Engineer: The target is the flagellar secretion chaperone FliS from Limnohabitans: MYLSVHAKAAKAYRHIDAVTQVDGASPGQLLILLFENLHSQLLRAHKALGENNIADKGLALGKAVRILDEGLKAALTKNTDDVFTQSLGDLYGYCAKRLTQANFYNDPLPIEEVIRLMNPIAEAWKSIVAQQAQALRPMEVA

The starting minibinder is: MGFNPNATPEEALELAREWVERAREVLESGDLEHVVTLAAGLLAYVEQVELHGLLTDEEAERFRSEAASLLMAVIRRRQ

This is the structural model for those sequences.
């Protein structure tokens, strides 16, 4: 049941957020995990479509859509009054719609578009997390 | 105020400028995680509008540089 899968994805994300507060992992680190899983599913779907493996393409796109809707969009819980935060949520919704179209029409172009749109978002968070790790390492002299 | 693939080049440029200005306001307020969210959104917006020919390559690179500057400012402020 698609609704059951959506509920499981949202529940998993909320669990990860709670563990982050306890284990010291940042919200950015958890977002990176979602972006990486999304990217993996998009690549899997793109490859499956090129191989005419319609079943595997559908499974991968379904997971990608749920990551966008139930993970990334649902995670926008702060600053919801900011119209530009709302615009990021709208971007996630746009991407989910494009992937649904790719799935229905067996069209690889919307998959390629979503990869391009999501890559800068993932890189921004990876940059922050990587730079924080680098800034903390050189405290040898103290 | 979401993504609008039918926006004019003038509308796309104005929205990107407003996005930068909003992210700078948030940076001054000290909500650093929110700055990262806005910078990420700006980068995605710039990518989309460049793909649709609504920004020149030069304009898109300027906004990418603005986003990079915002992210570097977050890193400096967290130290």

Analyst: Every structure and outcome here is a computed prediction, with no binding measurements behind it.

Engineer: What does E47→R do, in the binder's second helix?

Analyst: It underperforms the starting design in silico by a wide margin. The glutamate rests against the target's L117, whereas with arginine the binder has no reliable placement. The target's R116 is nearby, so repulsion between positive charges is a plausible contributor.

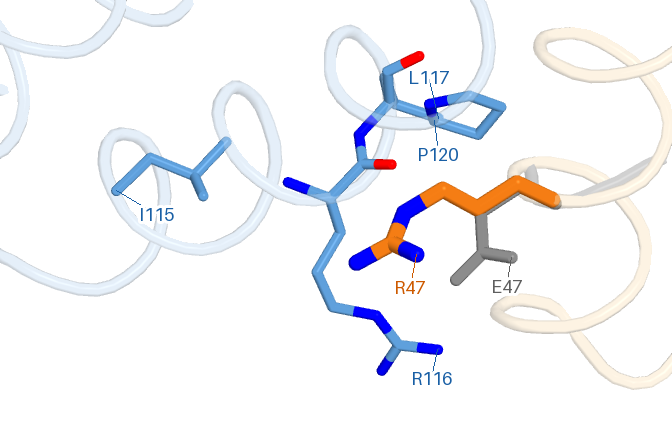
E47→R overlaid on the starting pose near target R116 and L117, with the old side chain gray, the new one orange and target residues blue. These views use one predicted model apiece and draw its polar contacts as dashes; only those that persist from model to model count as bonds in the text.

Engineer: And E18→R, in the first helix?

Analyst: This design outperforms the start in silico and becomes the incumbent. Both side chains only graze the target's F84, so direct contacts don't explain the gain.

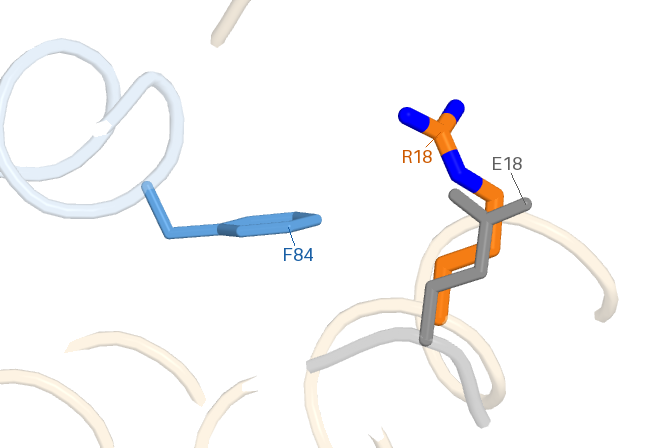
E18→R beside the target's F84.

Engineer: With R18 carried forward, how does L38→Y fare in the second helix?

Analyst: It heavily underperforms the incumbent in silico. Leucine sits against the ring of the target's F84, and tyrosine leaves no convincing complex. Either its bulk or its polar hydroxyl could be hard to accommodate.

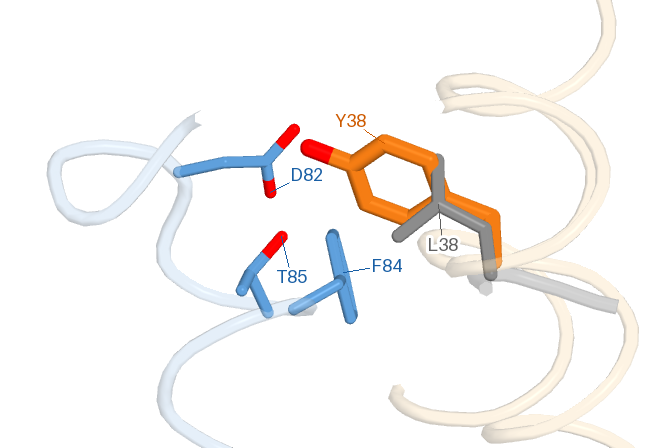
L38→Y overlaid on the incumbent's pose near target D82, F84 and T85.

Engineer: What about L38→F?

Analyst: That also underperforms badly in silico. Leucine's contact with the target's F84 again gives way to an uncertain binding mode. Phenylalanine has no hydroxyl, so the shared problem is probably a large, rigid ring in a space suited to leucine.

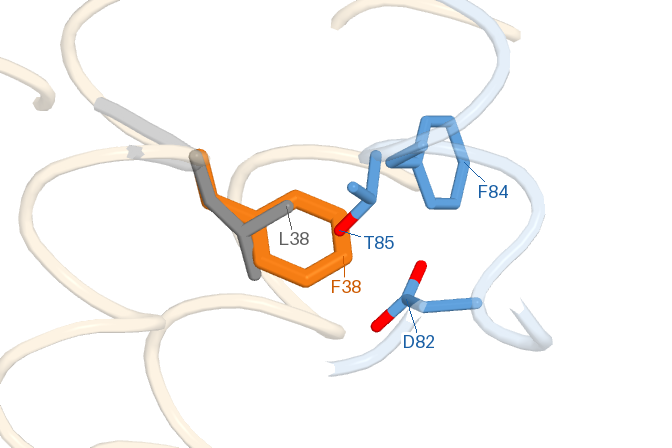
L38→F overlaid on the incumbent's pose near target D82, F84 and T85.

Engineer: Further along that helix, what comes of L43→I?

Analyst: In silico, it underperforms by a long way. Leucine lies against the target's P120, but the isoleucine design finds no dependable fit. The two are the same size, which suggests shape matters: isoleucine branches closer to the backbone and is somewhat less comfortable in a helix.

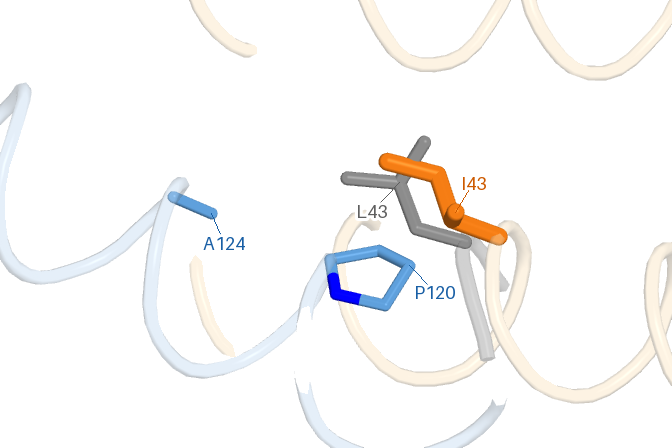
L43→I with the target's P120 and A124.

Engineer: And next door, A44→R?

Analyst: The design greatly underperforms in silico. Alanine's methyl group nestles against the target's I121, and with arginine the binder's position becomes uncertain. A long, charged side chain probably cannot fit against this largely hydrophobic patch.

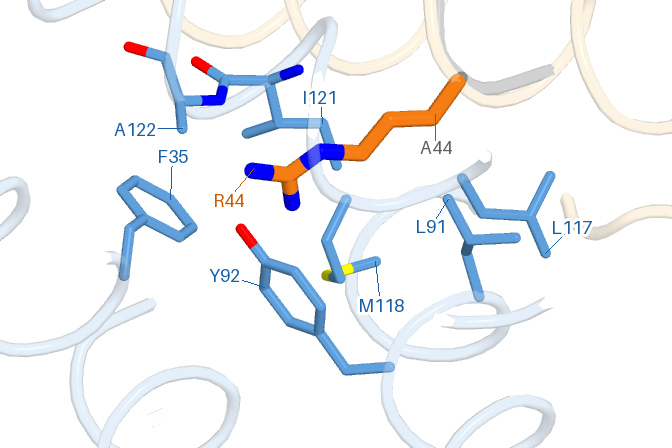
A44→R overlaid on the incumbent's pose near target L91, L117, M118 and I121.

Engineer: Back in the first helix, what happens with W19→F?

Analyst: It underperforms the incumbent severely in silico. Tryptophan covers both F84 and S87 of the target, while phenylalanine yields no trustworthy arrangement. An aromatic ring alone seems insufficient, perhaps because spanning those residues takes tryptophan's broader surface.

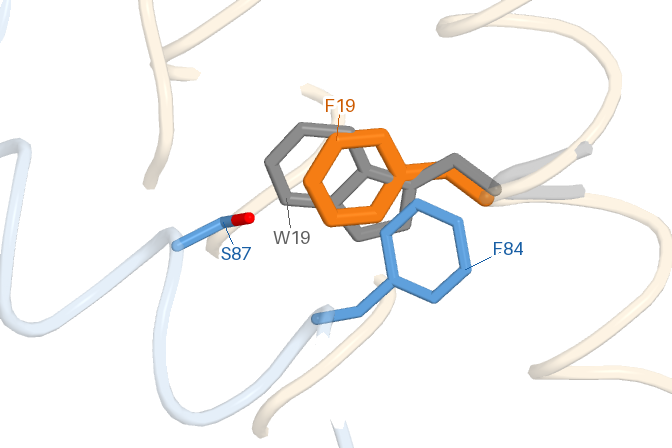
W19→F overlaid on the incumbent's pose near target F84 and S87.

Engineer: How about E33→R, near the start of the second helix?

Analyst: That one underperforms sharply in silico. Glutamate forms a salt bridge with the target's K78 and leans on its W125, while the arginine design has no settled placement. The harm may come less from losing glutamate than from putting a bulky positive group beside that lysine.

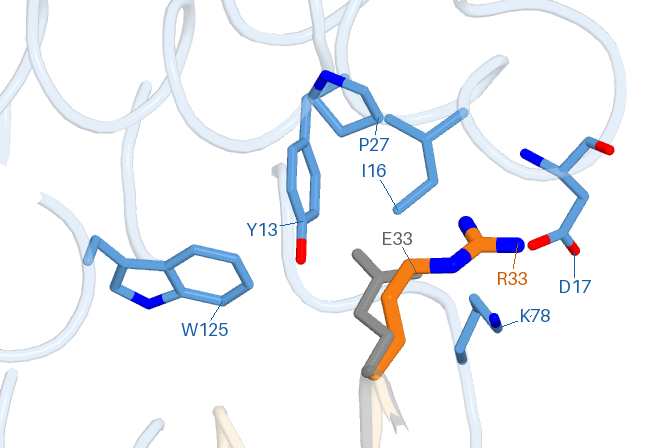
E33→R overlaid on the incumbent's pose near target P27, K78 and W125.

Engineer: One turn along, what does V36→F give?

Analyst: A design that underperforms by a large margin in silico. Valine fits against the target's W125 and I128, and phenylalanine leaves the complex poorly defined. Both are hydrophobic, so the likely difficulty is a ring too large to let the helices sit close.

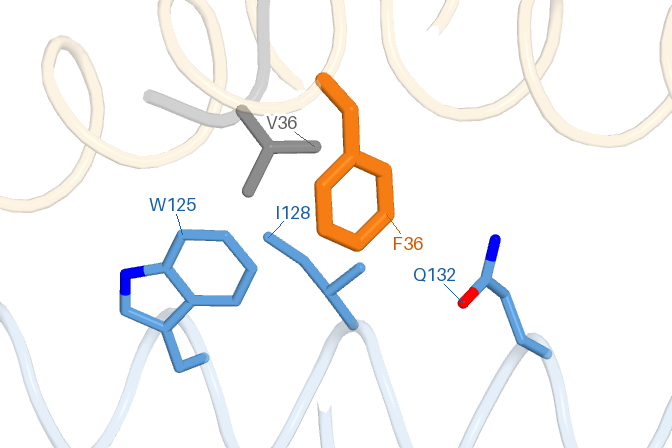
V36→F with the target's W125, I128 and Q132.

Engineer: What about V20→A, in the first helix?

Analyst: It outperforms the incumbent in silico and is kept alongside R18. Neither valine nor alanine makes lasting contact with the target, but elsewhere the binder's F3, in the N-terminal loop, now settles against the target's Y94. The smaller side chain may alter the binder's own packing and let that loop shift, though the link is an inference.

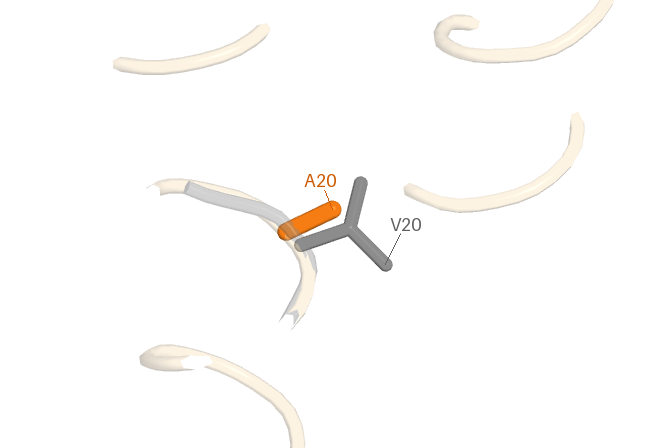
V20→A, with no target residue close enough to draw.

Engineer: In the same helix, how does R22→E do?

Analyst: In silico it strongly underperforms the new incumbent. Arginine makes a salt bridge with the target's D82 and also lies against its F84. With glutamate, no reliable complex emerges, plausibly because attraction to that aspartate turns into repulsion and the shorter side chain covers less of the ring.

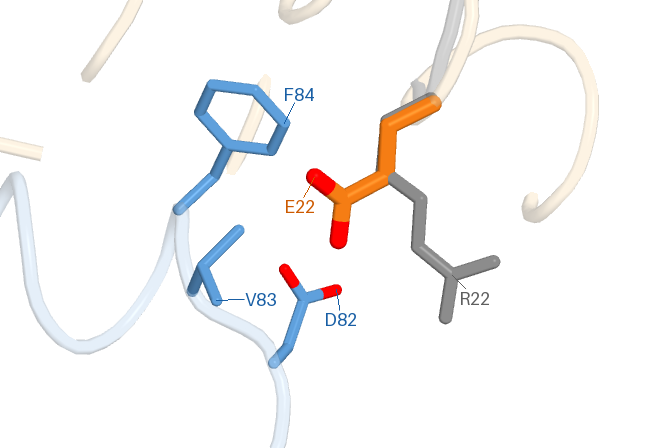
R22→E overlaid on the incumbent's pose near target D82, V83 and F84.

Engineer: And L15→A, earlier in that helix?

Analyst: This design underperforms greatly in silico. The binder still docks, but where leucine presses against the target's F84, alanine hardly reaches it. Lost hydrophobic cover over that ring is the likely cost.

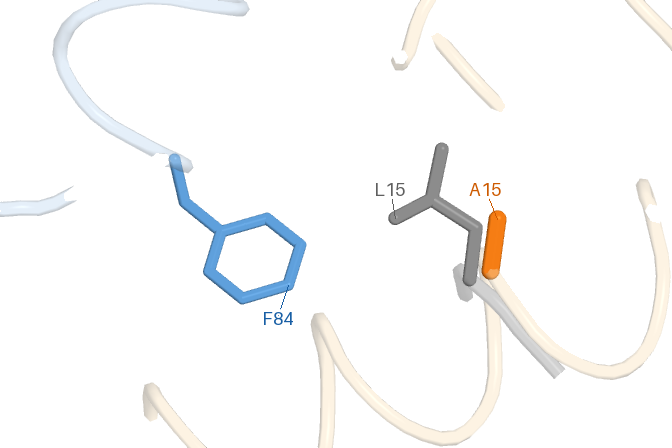
L15→A beside the target's F84.

Engineer: Returning to the second helix, what does E47→Q do?

Analyst: It underperforms heavily in silico. In the current incumbent, E47 forms a salt bridge with the target's R116 as well as touching its L117, and glutamine leaves the docking uncertain. Glutamine keeps roughly the shape but removes the charge, so together with the arginine result this points to a need for negative charge here.

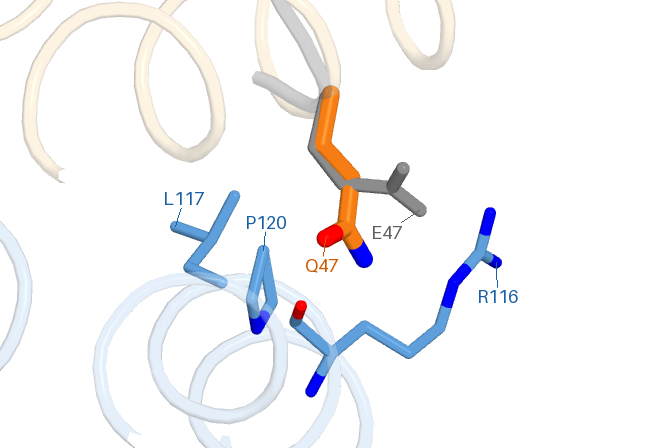
E47→Q overlaid on the incumbent's pose near target R116, L117 and P120.

Engineer: What about its neighbor, Q48→F?

Analyst: It outperforms the incumbent in silico by a wide margin and is carried forward. Glutamine lies against the target's L117, whereas phenylalanine meets its Y94. The binder's F3 also gains a backbone hydrogen bond to the target's S87 and packing against its S87 and D90. Pairing two aromatic rings probably buries more nonpolar surface, and it may help seat the binder's loop.

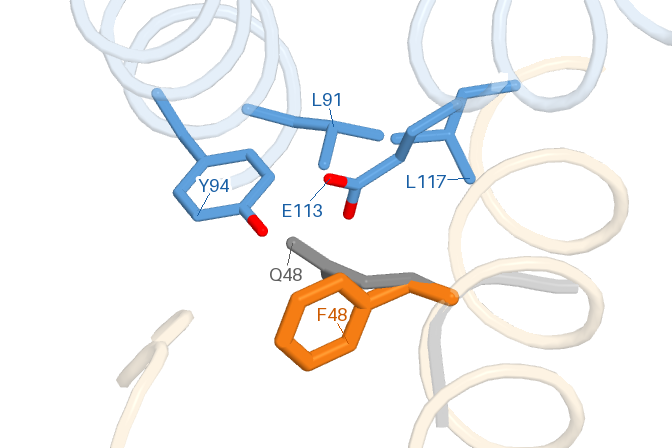
Q48→F with the target's L91, Y94, E113 and L117.

Engineer: With F48 in place, how does H34→Y fare, early in that helix?

Analyst: It comes out about level in silico, so histidine stays. Both residues sit against the target's N79 and D82 and hydrogen bond to D82, but tyrosine trades the bond to N79 for one to the target's T85. The binder's R22 also loses its packing against D82. These gains and losses appear to cancel.

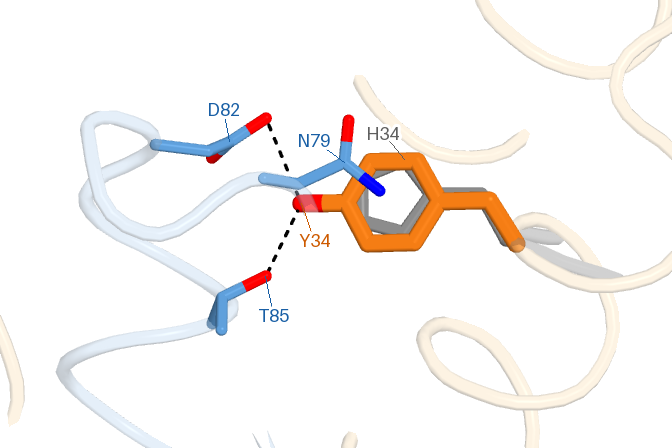
H34→Y with the target's N79, D82 and T85.

Engineer: And V36→I, in the same helix?

Analyst: The design roughly ties the incumbent in silico and isn't adopted. Isoleucine keeps valine's contacts with the target's W125 and I128, while the binder's L43 loses its contact with the target's P120. This site seems to tolerate one extra carbon, although phenylalanine looks too large.

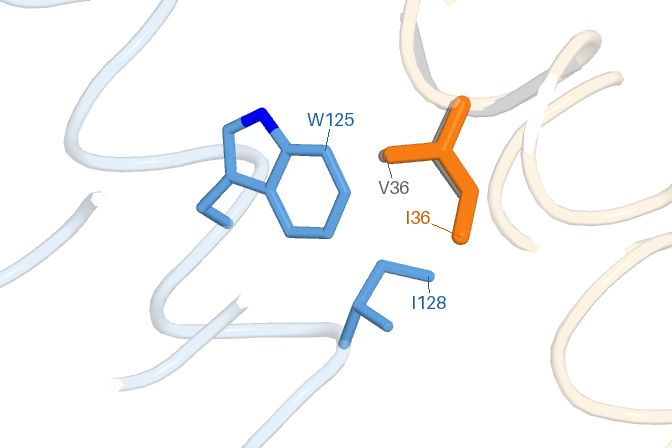
V36→I with the target's W125 and I128.

Engineer: What does E33→A do?

Analyst: It performs much like the incumbent in silico, and glutamate is retained. Alanine gives up the salt bridge to the target's K78 and only brushes its W125. That bridge therefore looks dispensable in this design, which fits the idea that arginine's own charge or bulk causes its poor result.

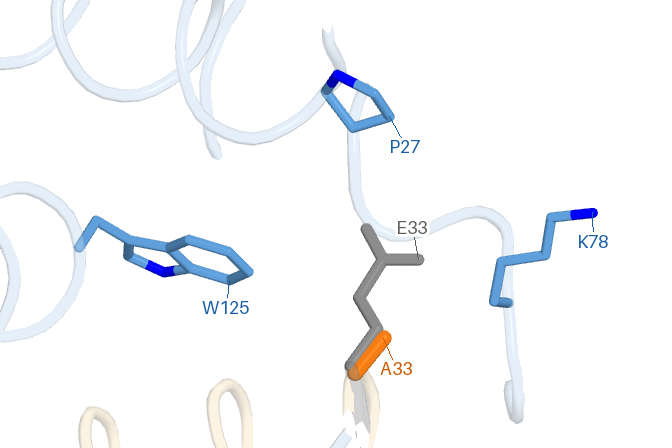
E33→A with the target's P27, K78 and W125.

Engineer: In the middle of the second helix, what about G41→K?

Analyst: In silico, that underperforms drastically. Glycine is only just in touch with the target's L88, and the lysine design cannot be placed with any certainty. Having no side chain probably lets the helix approach closely, leaving little room for a long, charged one.

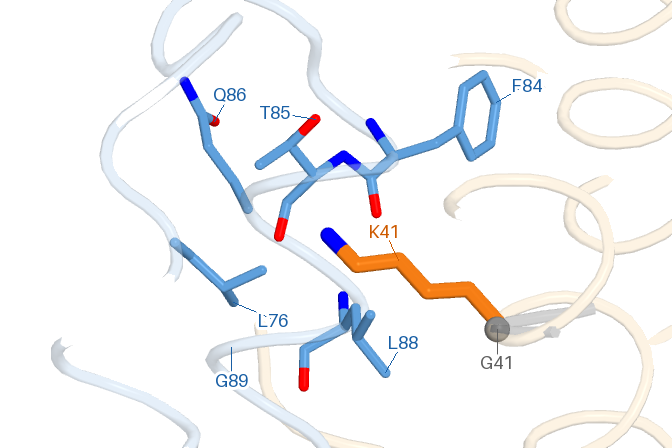
G41→K overlaid on the incumbent's pose near target F84, T85 and L88.

Engineer: And T37→V, a turn earlier?

Analyst: It is on a par with the incumbent in silico, so threonine remains. Both skim the target's L76, L88 and W125, while the binder's H34 switches a hydrogen bond from the target's N79 to its T85. Threonine and valine have similar shapes, and the hydroxyl appears to matter little.

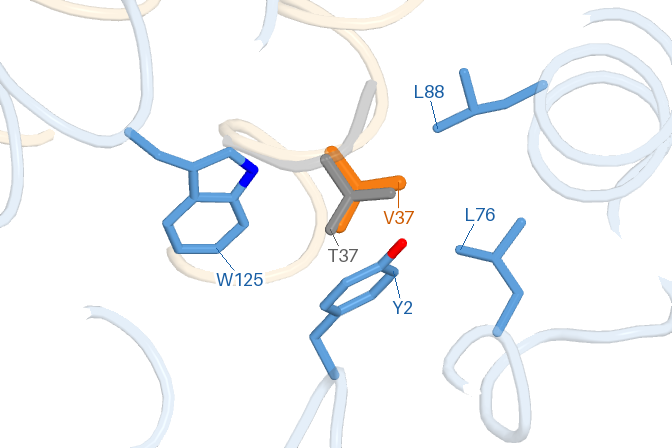
T37→V with the target's L76, L88 and W125.

Engineer: Which design is best overall?

Analyst: The one carrying E18→R + V20→A + Q48→F, which far outperforms the start in silico and has a confidently predicted interface. Its sequence is: MGFNPNATPEEALELARRWAERAREVLESGDLEHVVTLAAGLLAYVEFVELHGLLTDEEAERFRSEAASLLMAVIRRRQ

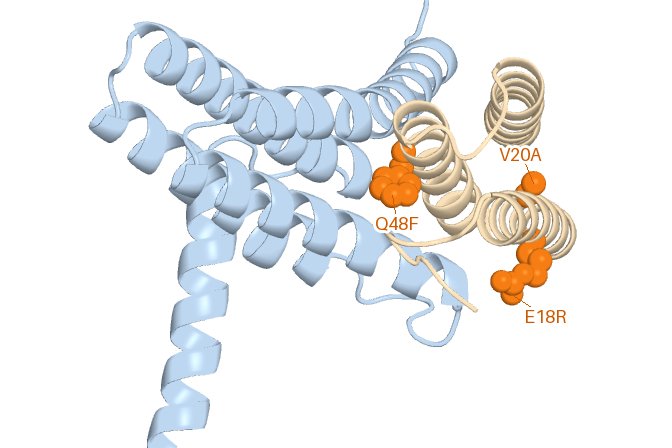
The final complex, with the target pale blue, the binder pale orange and side chains that differ from the start as orange spheres.

Engineer: What does this target want from a binder?

Analyst: The predictions favor close cover around the target's F84, supplied by the binder's L15, W19, L38 and R22, with R18 joining them in the final design. They also favor a snug hydrophobic face on the second helix: valine or isoleucine at 36 against the target's W125 and I128, leucine at 43 against its P120, and alanines at 40 and 44 against its I121. The binder's L71, V74 and I75 add cover over the target's I128 from the third helix, though no change tests them.

At binder position 48, phenylalanine facing the target's Y94 gives the largest predicted gain, with the binder's F3 lying against the same tyrosine. Alanine at 20 is favored too, apparently indirectly. Two charge pairs look important, binder R22 with target D82 and binder E47 with target R116. The binder's E33 can give way to alanine, and position 34 accepts either histidine or tyrosine as a hydrogen bonding partner.

On the binder, the predictions disfavor aromatic rings at 36 and 38, long positive side chains at 33, 41 and 44, and isoleucine at 43. They also argue against shrinking L15 or W19, reversing the charge at 22, or removing the negative charge at 47.